Biochemist: The target is a bacterial DUF302 domain-containing protein: MDYGYQRNVDIPFDDVESSIREELQEQGFGILTEISVDETLKEKLDQDFRRYKILGACHPPTAFEALSSELEIGLLLPCNVTIWENEDGTVTISAINAEKMLGFTQRDDLEHLSVQVNDWLKAAVDAV

The starting minibinder has 78 residues: NNENRRRALETSLRVVERYGPERFSERYRSSLAAAAELFAEAEDDPERQARVFRVFNRSMNAPPEDQLDGAELRELAR

Predicted starting complex, target first:
């Protein structure tokens, strides 16, 4: 996928969320932020939307190195992982492609971090 | 997988070295060093490698008052 690595599973949403949170921690991430998009849209616009959650995952030493290299990289952080429910009841998990995300910086010294982050995110998504 | 876990620990170690160990707390440095040492010692025991990594990461995600130092991590991850 152009934005990231995506996987569709036939597992209930709440179980997918619990699993991806655990698997991200198994790869070294902490979850720093979350947005329940459907709840926000209902609250703000009175619009029904599919269950959709955005999780902001962070590997602190990697984030420290990136931000120490260039403060504006914070516009691209944290690493987002999204979960949404499909009309057929399946759930899609999608994790940001850190190589594309950090590729905007054109910094060779960050390339190995982006590859590693992608490997970690893919492993977490695959383990759900 | 343990290859990804190894890379995560190696990245953390390189960050500490590159930016100066004195800039990081003794608790963090000692727990990271302990995790890296135990992980390497368990080369032939993948389940122990995974357990060491899990204990370290859960500590890092815990509130500061619950985070382990190196001695505590060695004890808990035995």
């Amino acid at each position: 996928m152009d934005y990231g690595y995506q996987r569709n599973v036939d597992i209930p949403f709440d179980d997918v969320e619990s699993s991806i949170r655990e698997e991200l921690q198994e790869q070294g991430f902490g979850i720093l932020t979350e947005i329940s998009v459907d709840e926000t849209l209902k609250e703000k616009l009175d619009q029904d939307f599919r269950r959709y959650k955005i999780l902001g995952a962070c590997h602190p030493p990697t984030a420290f190195e990136a931000l120490s290299s260039e403060l504006e990289i914070g516009l691209l952080l944290p690493c987002n992982v999204t979960i949404w429910e499909n009309e057929d009841g399946t759930v899609t998990i999608s994790a940001i492609n850190a190589e594309k995300m950090l590729g905007f910086t054109q910094r060779d010294d960050l390339e190995h971090l982006s590859v590693q982050v992608n490997d970690w995110l893919k492993a977490a998504v695959d383990a759900v | 997988n343990n290859e990804n876990r190894r890379r995560a620990l190696e990245t953390s170690l390189r960050v500490v070295e590159r930016y100066g160990p004195e800039r990081f707390s003794e608790r963090y440095r000692s727990s990271l060093a302990a995790a890296a040492e135990l992980f390497a010692e368990a080369e032939d025991d993948p389940e122990r490698q995974a357990r060491v990594f899990r204990v370290f990461n859960r500590s890092m995600n815990a509130p500061p008052e619950d985070q382990l130092d190196g001695a505590e991590l060695r004890e808990l991850a035995r």

Where do they meet?

Structural biologist: Binder helix 1 runs from the target's Trp120 across Pro61 to Phe64 and Glu65, while helix 3 lies against target residues Gln25 to Gly28. Every structure and change in binding here is predicted rather than measured.

Biochemist: What comes of mutating the binder's phenylalanine 53 to tyrosine and glutamine 67 to glycine?

Structural biologist: The design ranks lower. Phe53, in helix 3, rested against the target's Glu26, Gln27 and Gly28, while loop residue Gln67 had no lasting contact. The mutant cannot be placed reliably, so the cause is unclear.

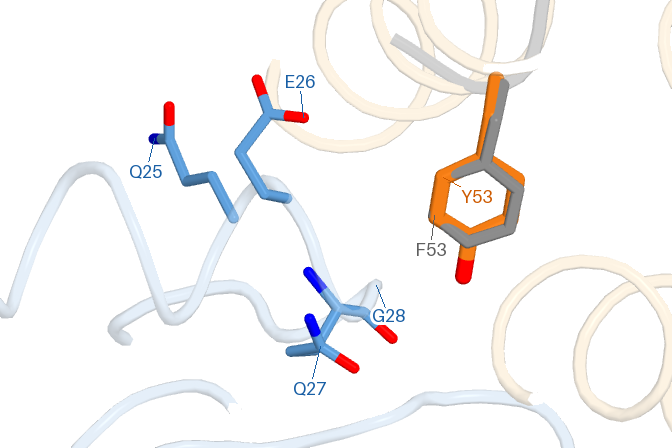
Phenylalanine 53 (gray) to tyrosine (orange), with target Glu26, Gln27 and Gly28 (blue). Dashes in these pictures mark polar contacts in a single prediction; the text goes by what most predictions agree on, which may be fewer bonds.

Biochemist: And phenylalanine 24 to valine?

Structural biologist: A predicted loss. This loop phenylalanine leaned on target Phe64. Valine may be too short to reach, though no dependable complex emerges to show it.

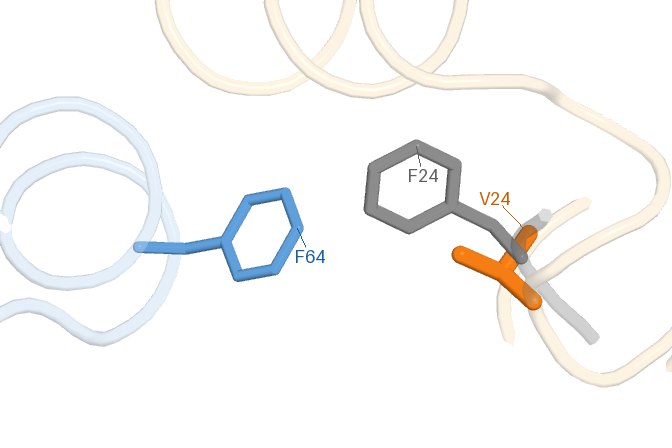
Phenylalanine 24 to valine, beside target Phe64.

Biochemist: Arginine 7 to phenylalanine, with threonine 11 to arginine?

Structural biologist: That comes out behind in the prediction. In helix 1, Arg7 formed a salt bridge with target Asp119, and Thr11 hydrogen-bonded to target Gln116. Phenylalanine cannot keep that bridge, but the new arrangement is uncertain.

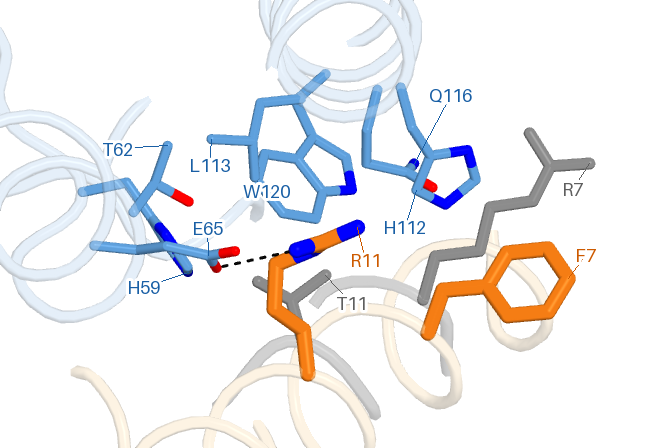
Arginine 7 to phenylalanine and threonine 11 to arginine, near target His59, Gln116 and Trp120.

Biochemist: What about arginine 18 to lysine?

Structural biologist: It ranks higher and becomes the best design so far. Lysine keeps helix 1's salt bridge to target Glu65. Binder Thr11 gains contact with target His59, and binder Arg14 a hydrogen bond to target His112, so the benefit may be indirect.

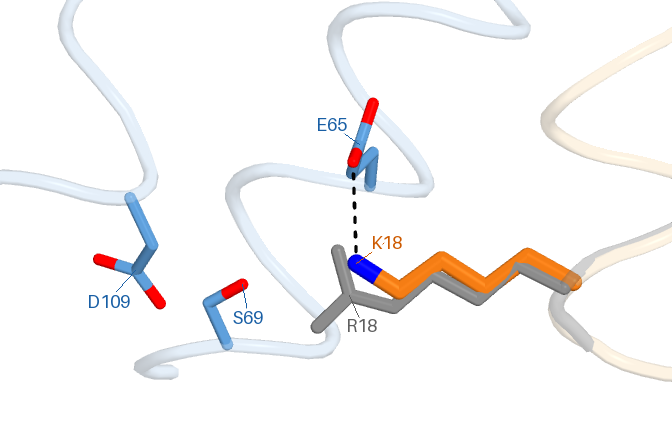
Arginine 18 to lysine, near target Glu65, Ser69 and Asp109.

Biochemist: Arginine 5 to lysine?

Structural biologist: The prediction is essentially unchanged, so Arg5 stays. Its salt bridge from helix 1 to target Glu26 dwindles to a glancing contact with lysine. Contacts with the target's His59, Glu65 and Phe29 also go, leaving the tie unexplained.

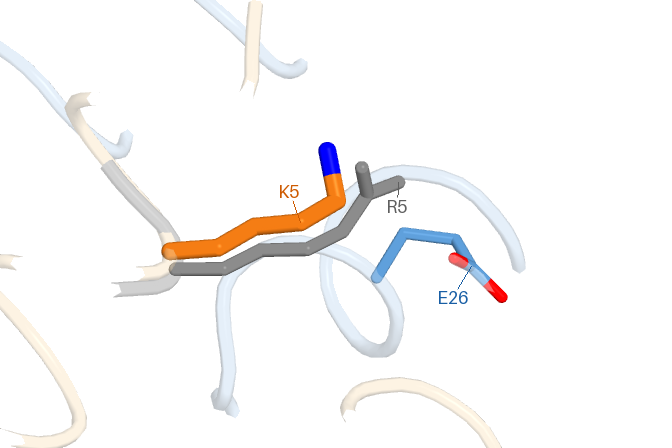
Arginine 5 to lysine, beside target Glu26.

Biochemist: Alanine 8 to isoleucine, plus arginine 14 to glutamate?

Structural biologist: This pair ranks lower. In helix 1, Ala8 touched target Trp120, while Arg14 engaged target Glu65 and His112. Glutamate might repel Glu65 and isoleucine might crowd its neighbours, but there is no trustworthy structure to check.

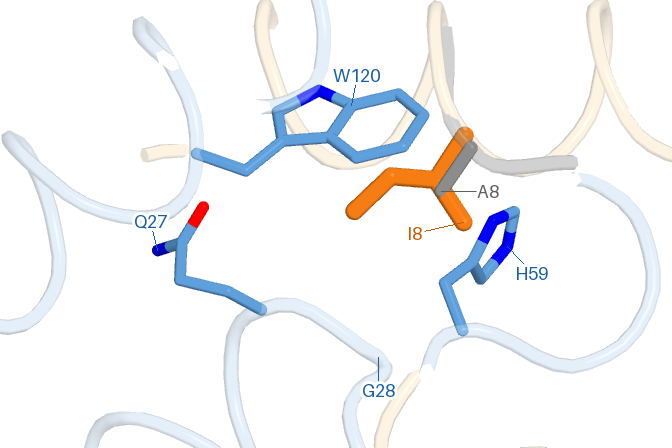
Alanine 8 to isoleucine, near target Gln27, His59 and Trp120.

Biochemist: Alanine 8 to threonine, plus asparagine 61 to phenylalanine?

Structural biologist: A predicted gain, and both carry forward. Thr8 trades target Trp120 for hydrogen bonds to the target's His59 and Gln27 backbone, which alanine's methyl cannot make. In helix 3, Phe61 replaces a hydrogen bond to the target's Phe29 backbone with packing across its Phe29, Gly30, Leu32 and Pro60, a nonpolar patch suited to a ring. Either mutation, or both, could be responsible.

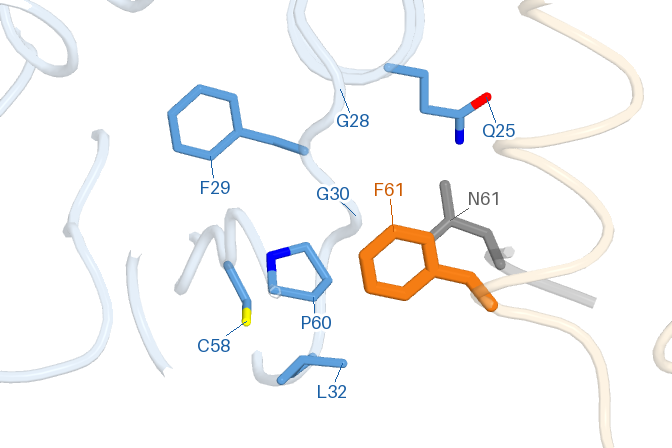
Asparagine 61 to phenylalanine, with target Phe29, Gly30, Leu32 and Pro60.

Biochemist: How about arginine 5 to histidine and phenylalanine 61 to leucine?

Structural biologist: The design falls far behind in the prediction. His5 hydrogen-bonds to the backbone of target Glu26 instead of pairing with its charge, and Leu61 misses target Leu32. Binder Thr8 also loses its bond to target Gln27. Each may contribute.

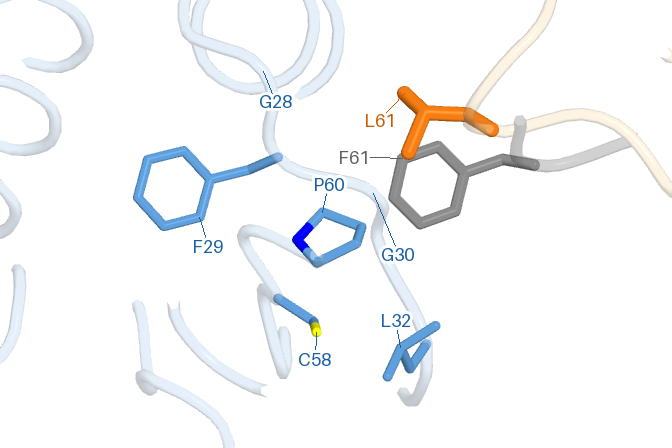
Phenylalanine 61 to leucine, with target Phe29, Leu32 and Pro60.

Biochemist: Arginine 5 to tyrosine, with valine 15 to lysine?

Structural biologist: A large predicted loss. Tyrosine cannot form a salt bridge with target Glu26, and lysine brings charge where helix 1's Val15 met the target's nonpolar Pro61 and Phe64. Both explanations are tentative, since the binder finds no convincing placement.

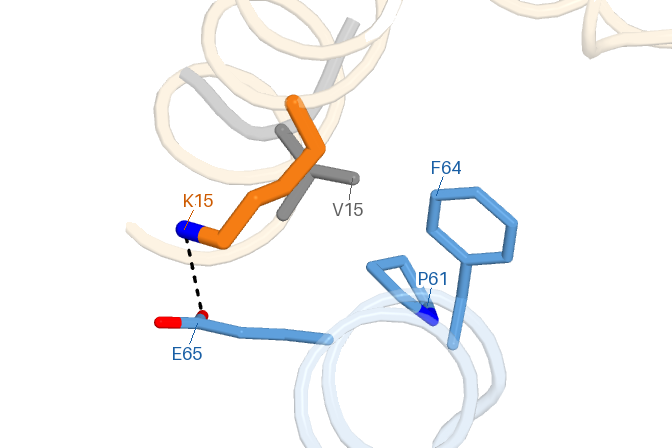
Valine 15 to lysine, near target Pro61, Phe64 and Glu65.

Biochemist: Arginine 5 to lysine, with threonine 11 to phenylalanine?

Structural biologist: This comes out ahead in the prediction, becoming the best design so far. Here Lys5 keeps the bridge to target Glu26. Phe11 gives up threonine's hydrogen bond to target Gln116 but spreads from the target's Pro61 onto Thr62, Glu65 and Leu113. Lys5 alone was neutral in an earlier design, so the ring's broader packing is the likelier cause.

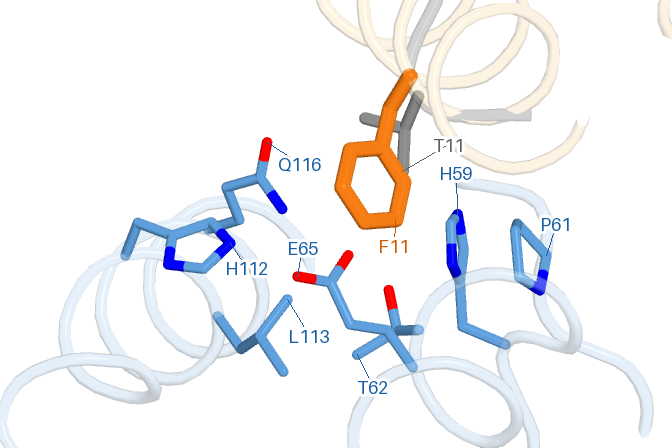
Threonine 11 to phenylalanine, with target Pro61, Thr62, Glu65 and Leu113.

Biochemist: What does threonine 8 to isoleucine do?

Structural biologist: It ranks lower. Isoleucine sits against the target's Gln27, His59 and Trp120 but lacks threonine's hydroxyl. The packing apparently fails to repay the lost hydrogen bonds.

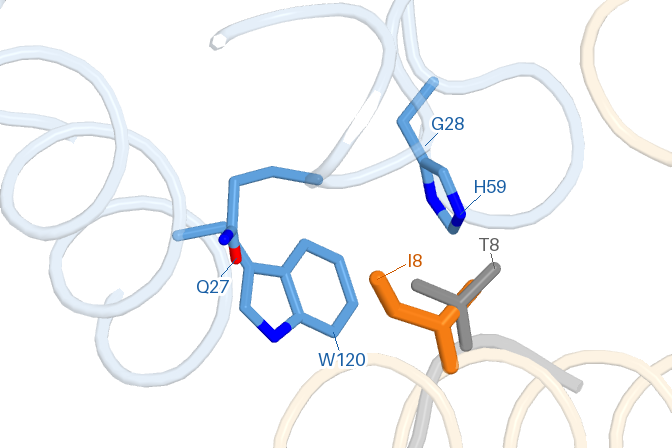
Threonine 8 to isoleucine, among target Gln27, His59 and Trp120.

Biochemist: And threonine 8 to isoleucine together with serine 12 to histidine?

Structural biologist: It ranks about level with the best design so far, and neither mutation is kept. Ile8 again lacks the hydrogen bonds, while His12, in helix 1, touches target Pro61 as serine did. Histidine seems to offset isoleucine's cost, but the contacts don't show how.

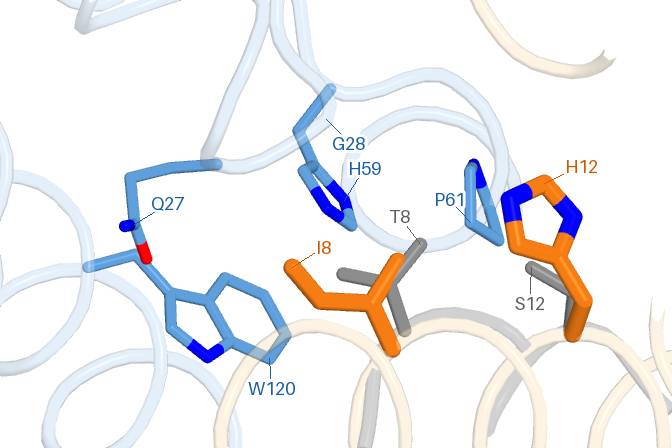
Threonine 8 to isoleucine and serine 12 to histidine, near target Gln27, Pro61 and Trp120.

Biochemist: Valine 15 to aspartate, with phenylalanine 24 to tryptophan?

Structural biologist: That ranks far lower. Trp24 still meets target Phe64, but Asp15 abandons that ring and puts negative charge beside target Glu65. Repulsion is plausible, though the mutations aren't separated, and binder Arg7 also loses its salt bridge.

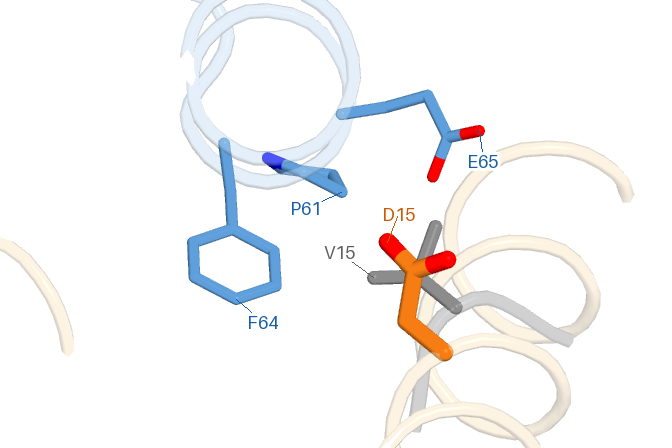
Valine 15 to aspartate, near target Pro61, Phe64 and Glu65.

Biochemist: Asparagine 4 to tryptophan and arginine 23 to tryptophan?

Structural biologist: The predicted loss is large. Helix 1's Asn4 hydrogen-bonded to target Gln27 and lay against target Trp120; loop residue Arg23 only grazed target Phe64. Tryptophan may be too bulky at position 4, but the binder's placement is unresolved.

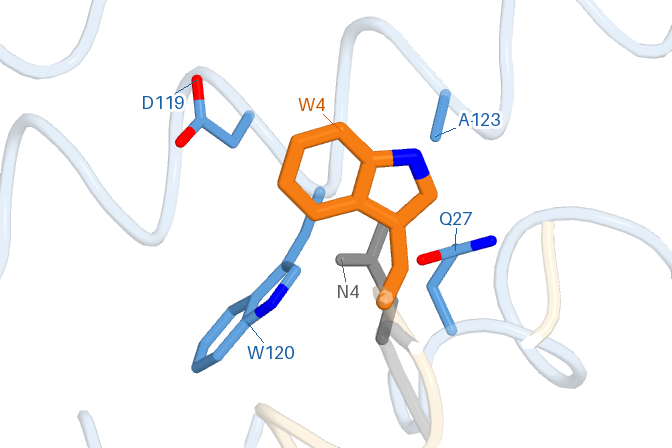
Asparagine 4 to tryptophan, near target Gln27 and Trp120.

Biochemist: Serine 12 to threonine, plus arginine 54 to alanine?

Structural biologist: The pair comes out behind in the prediction. Thr12 preserves contact with target Pro61, whereas Ala54 drops helix 3's salt bridge to target Glu26. That loss may matter, though neither mutation appears alone.

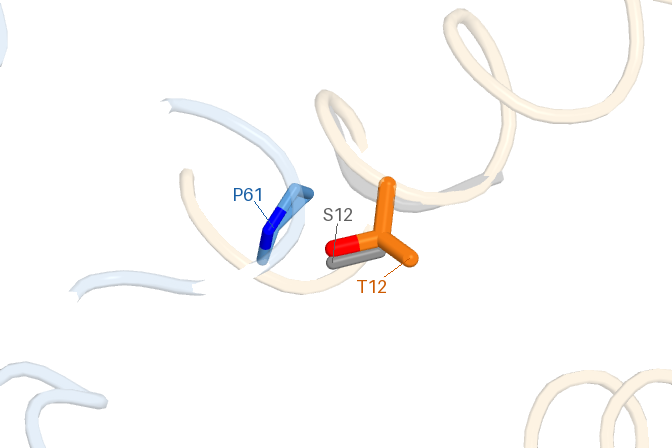
Serine 12 to threonine, beside target Pro61.

Biochemist: Asparagine 4 to phenylalanine, with tyrosine 19 to glutamate?

Structural biologist: It ranks much lower. Phenylalanine lacks the amide that suited target Gln27, and glutamate replaces a helix 1 ring that covered the target's Phe64, Glu65 and Ser68. Glu65 might repel it, although the modelled complex is too uncertain to tell.

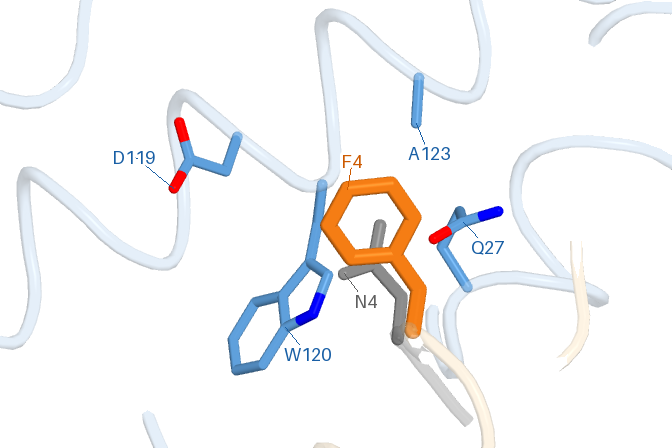
Asparagine 4 to phenylalanine, near target Gln27 and Trp120.

Biochemist: Arginine 54 to asparagine and phenylalanine 61 to valine?

Structural biologist: Together they give a large predicted loss. Asn54 reduces the salt bridge with target Glu26 to a hydrogen bond, and Val61 reaches only Gly30 of the target's nonpolar patch. Both plausibly loosen helix 3's hold.

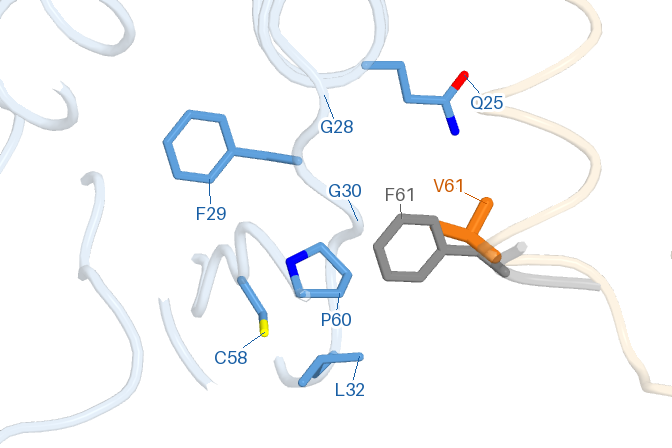
Phenylalanine 61 to valine, with target Phe29, Gly30, Leu32 and Pro60.

Biochemist: Which design is best overall?

Structural biologist: The one carrying Lys5, Thr8, Phe11, Lys18 and Phe61, which ranks far above the start and has a confidently predicted interface: NNENKRRTLEFSLRVVEKYGPERFSERYRSSLAAAAELFAEAEDDPERQARVFRVFNRSMFAPPEDQLDGAELRELAR

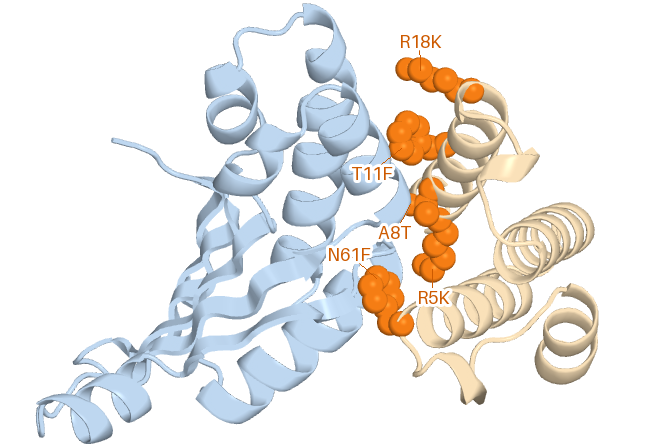
The final complex, with the target pale blue, the binder pale orange and mutated side chains as orange spheres.

Biochemist: So what does this target want from a binder?

Structural biologist: The predictions favor broad aromatic packing: Phe11 over the target's Pro61 and Leu113, and Phe61 over its Phe29, Gly30, Leu32 and Pro60. Around target Phe64, they favor the binder's nonpolar Val15 and aromatic Tyr19 and Phe24.

Near target Gln27, small hydrogen-bonding side chains, Asn4 and Thr8, fare well. So do positive charges facing the target's acids: binder positions 5 and 54 for Glu26, 7 for Asp119, and 18 for Glu65.

The predictions disfavor shrinking binder positions 24 or 61, large rings at 4, charge at 15, and acids near target Glu65. Much of this rests on paired mutations, so the clearest individual preferences are Thr8 over isoleucine, Lys18 over arginine and Phe24 over valine.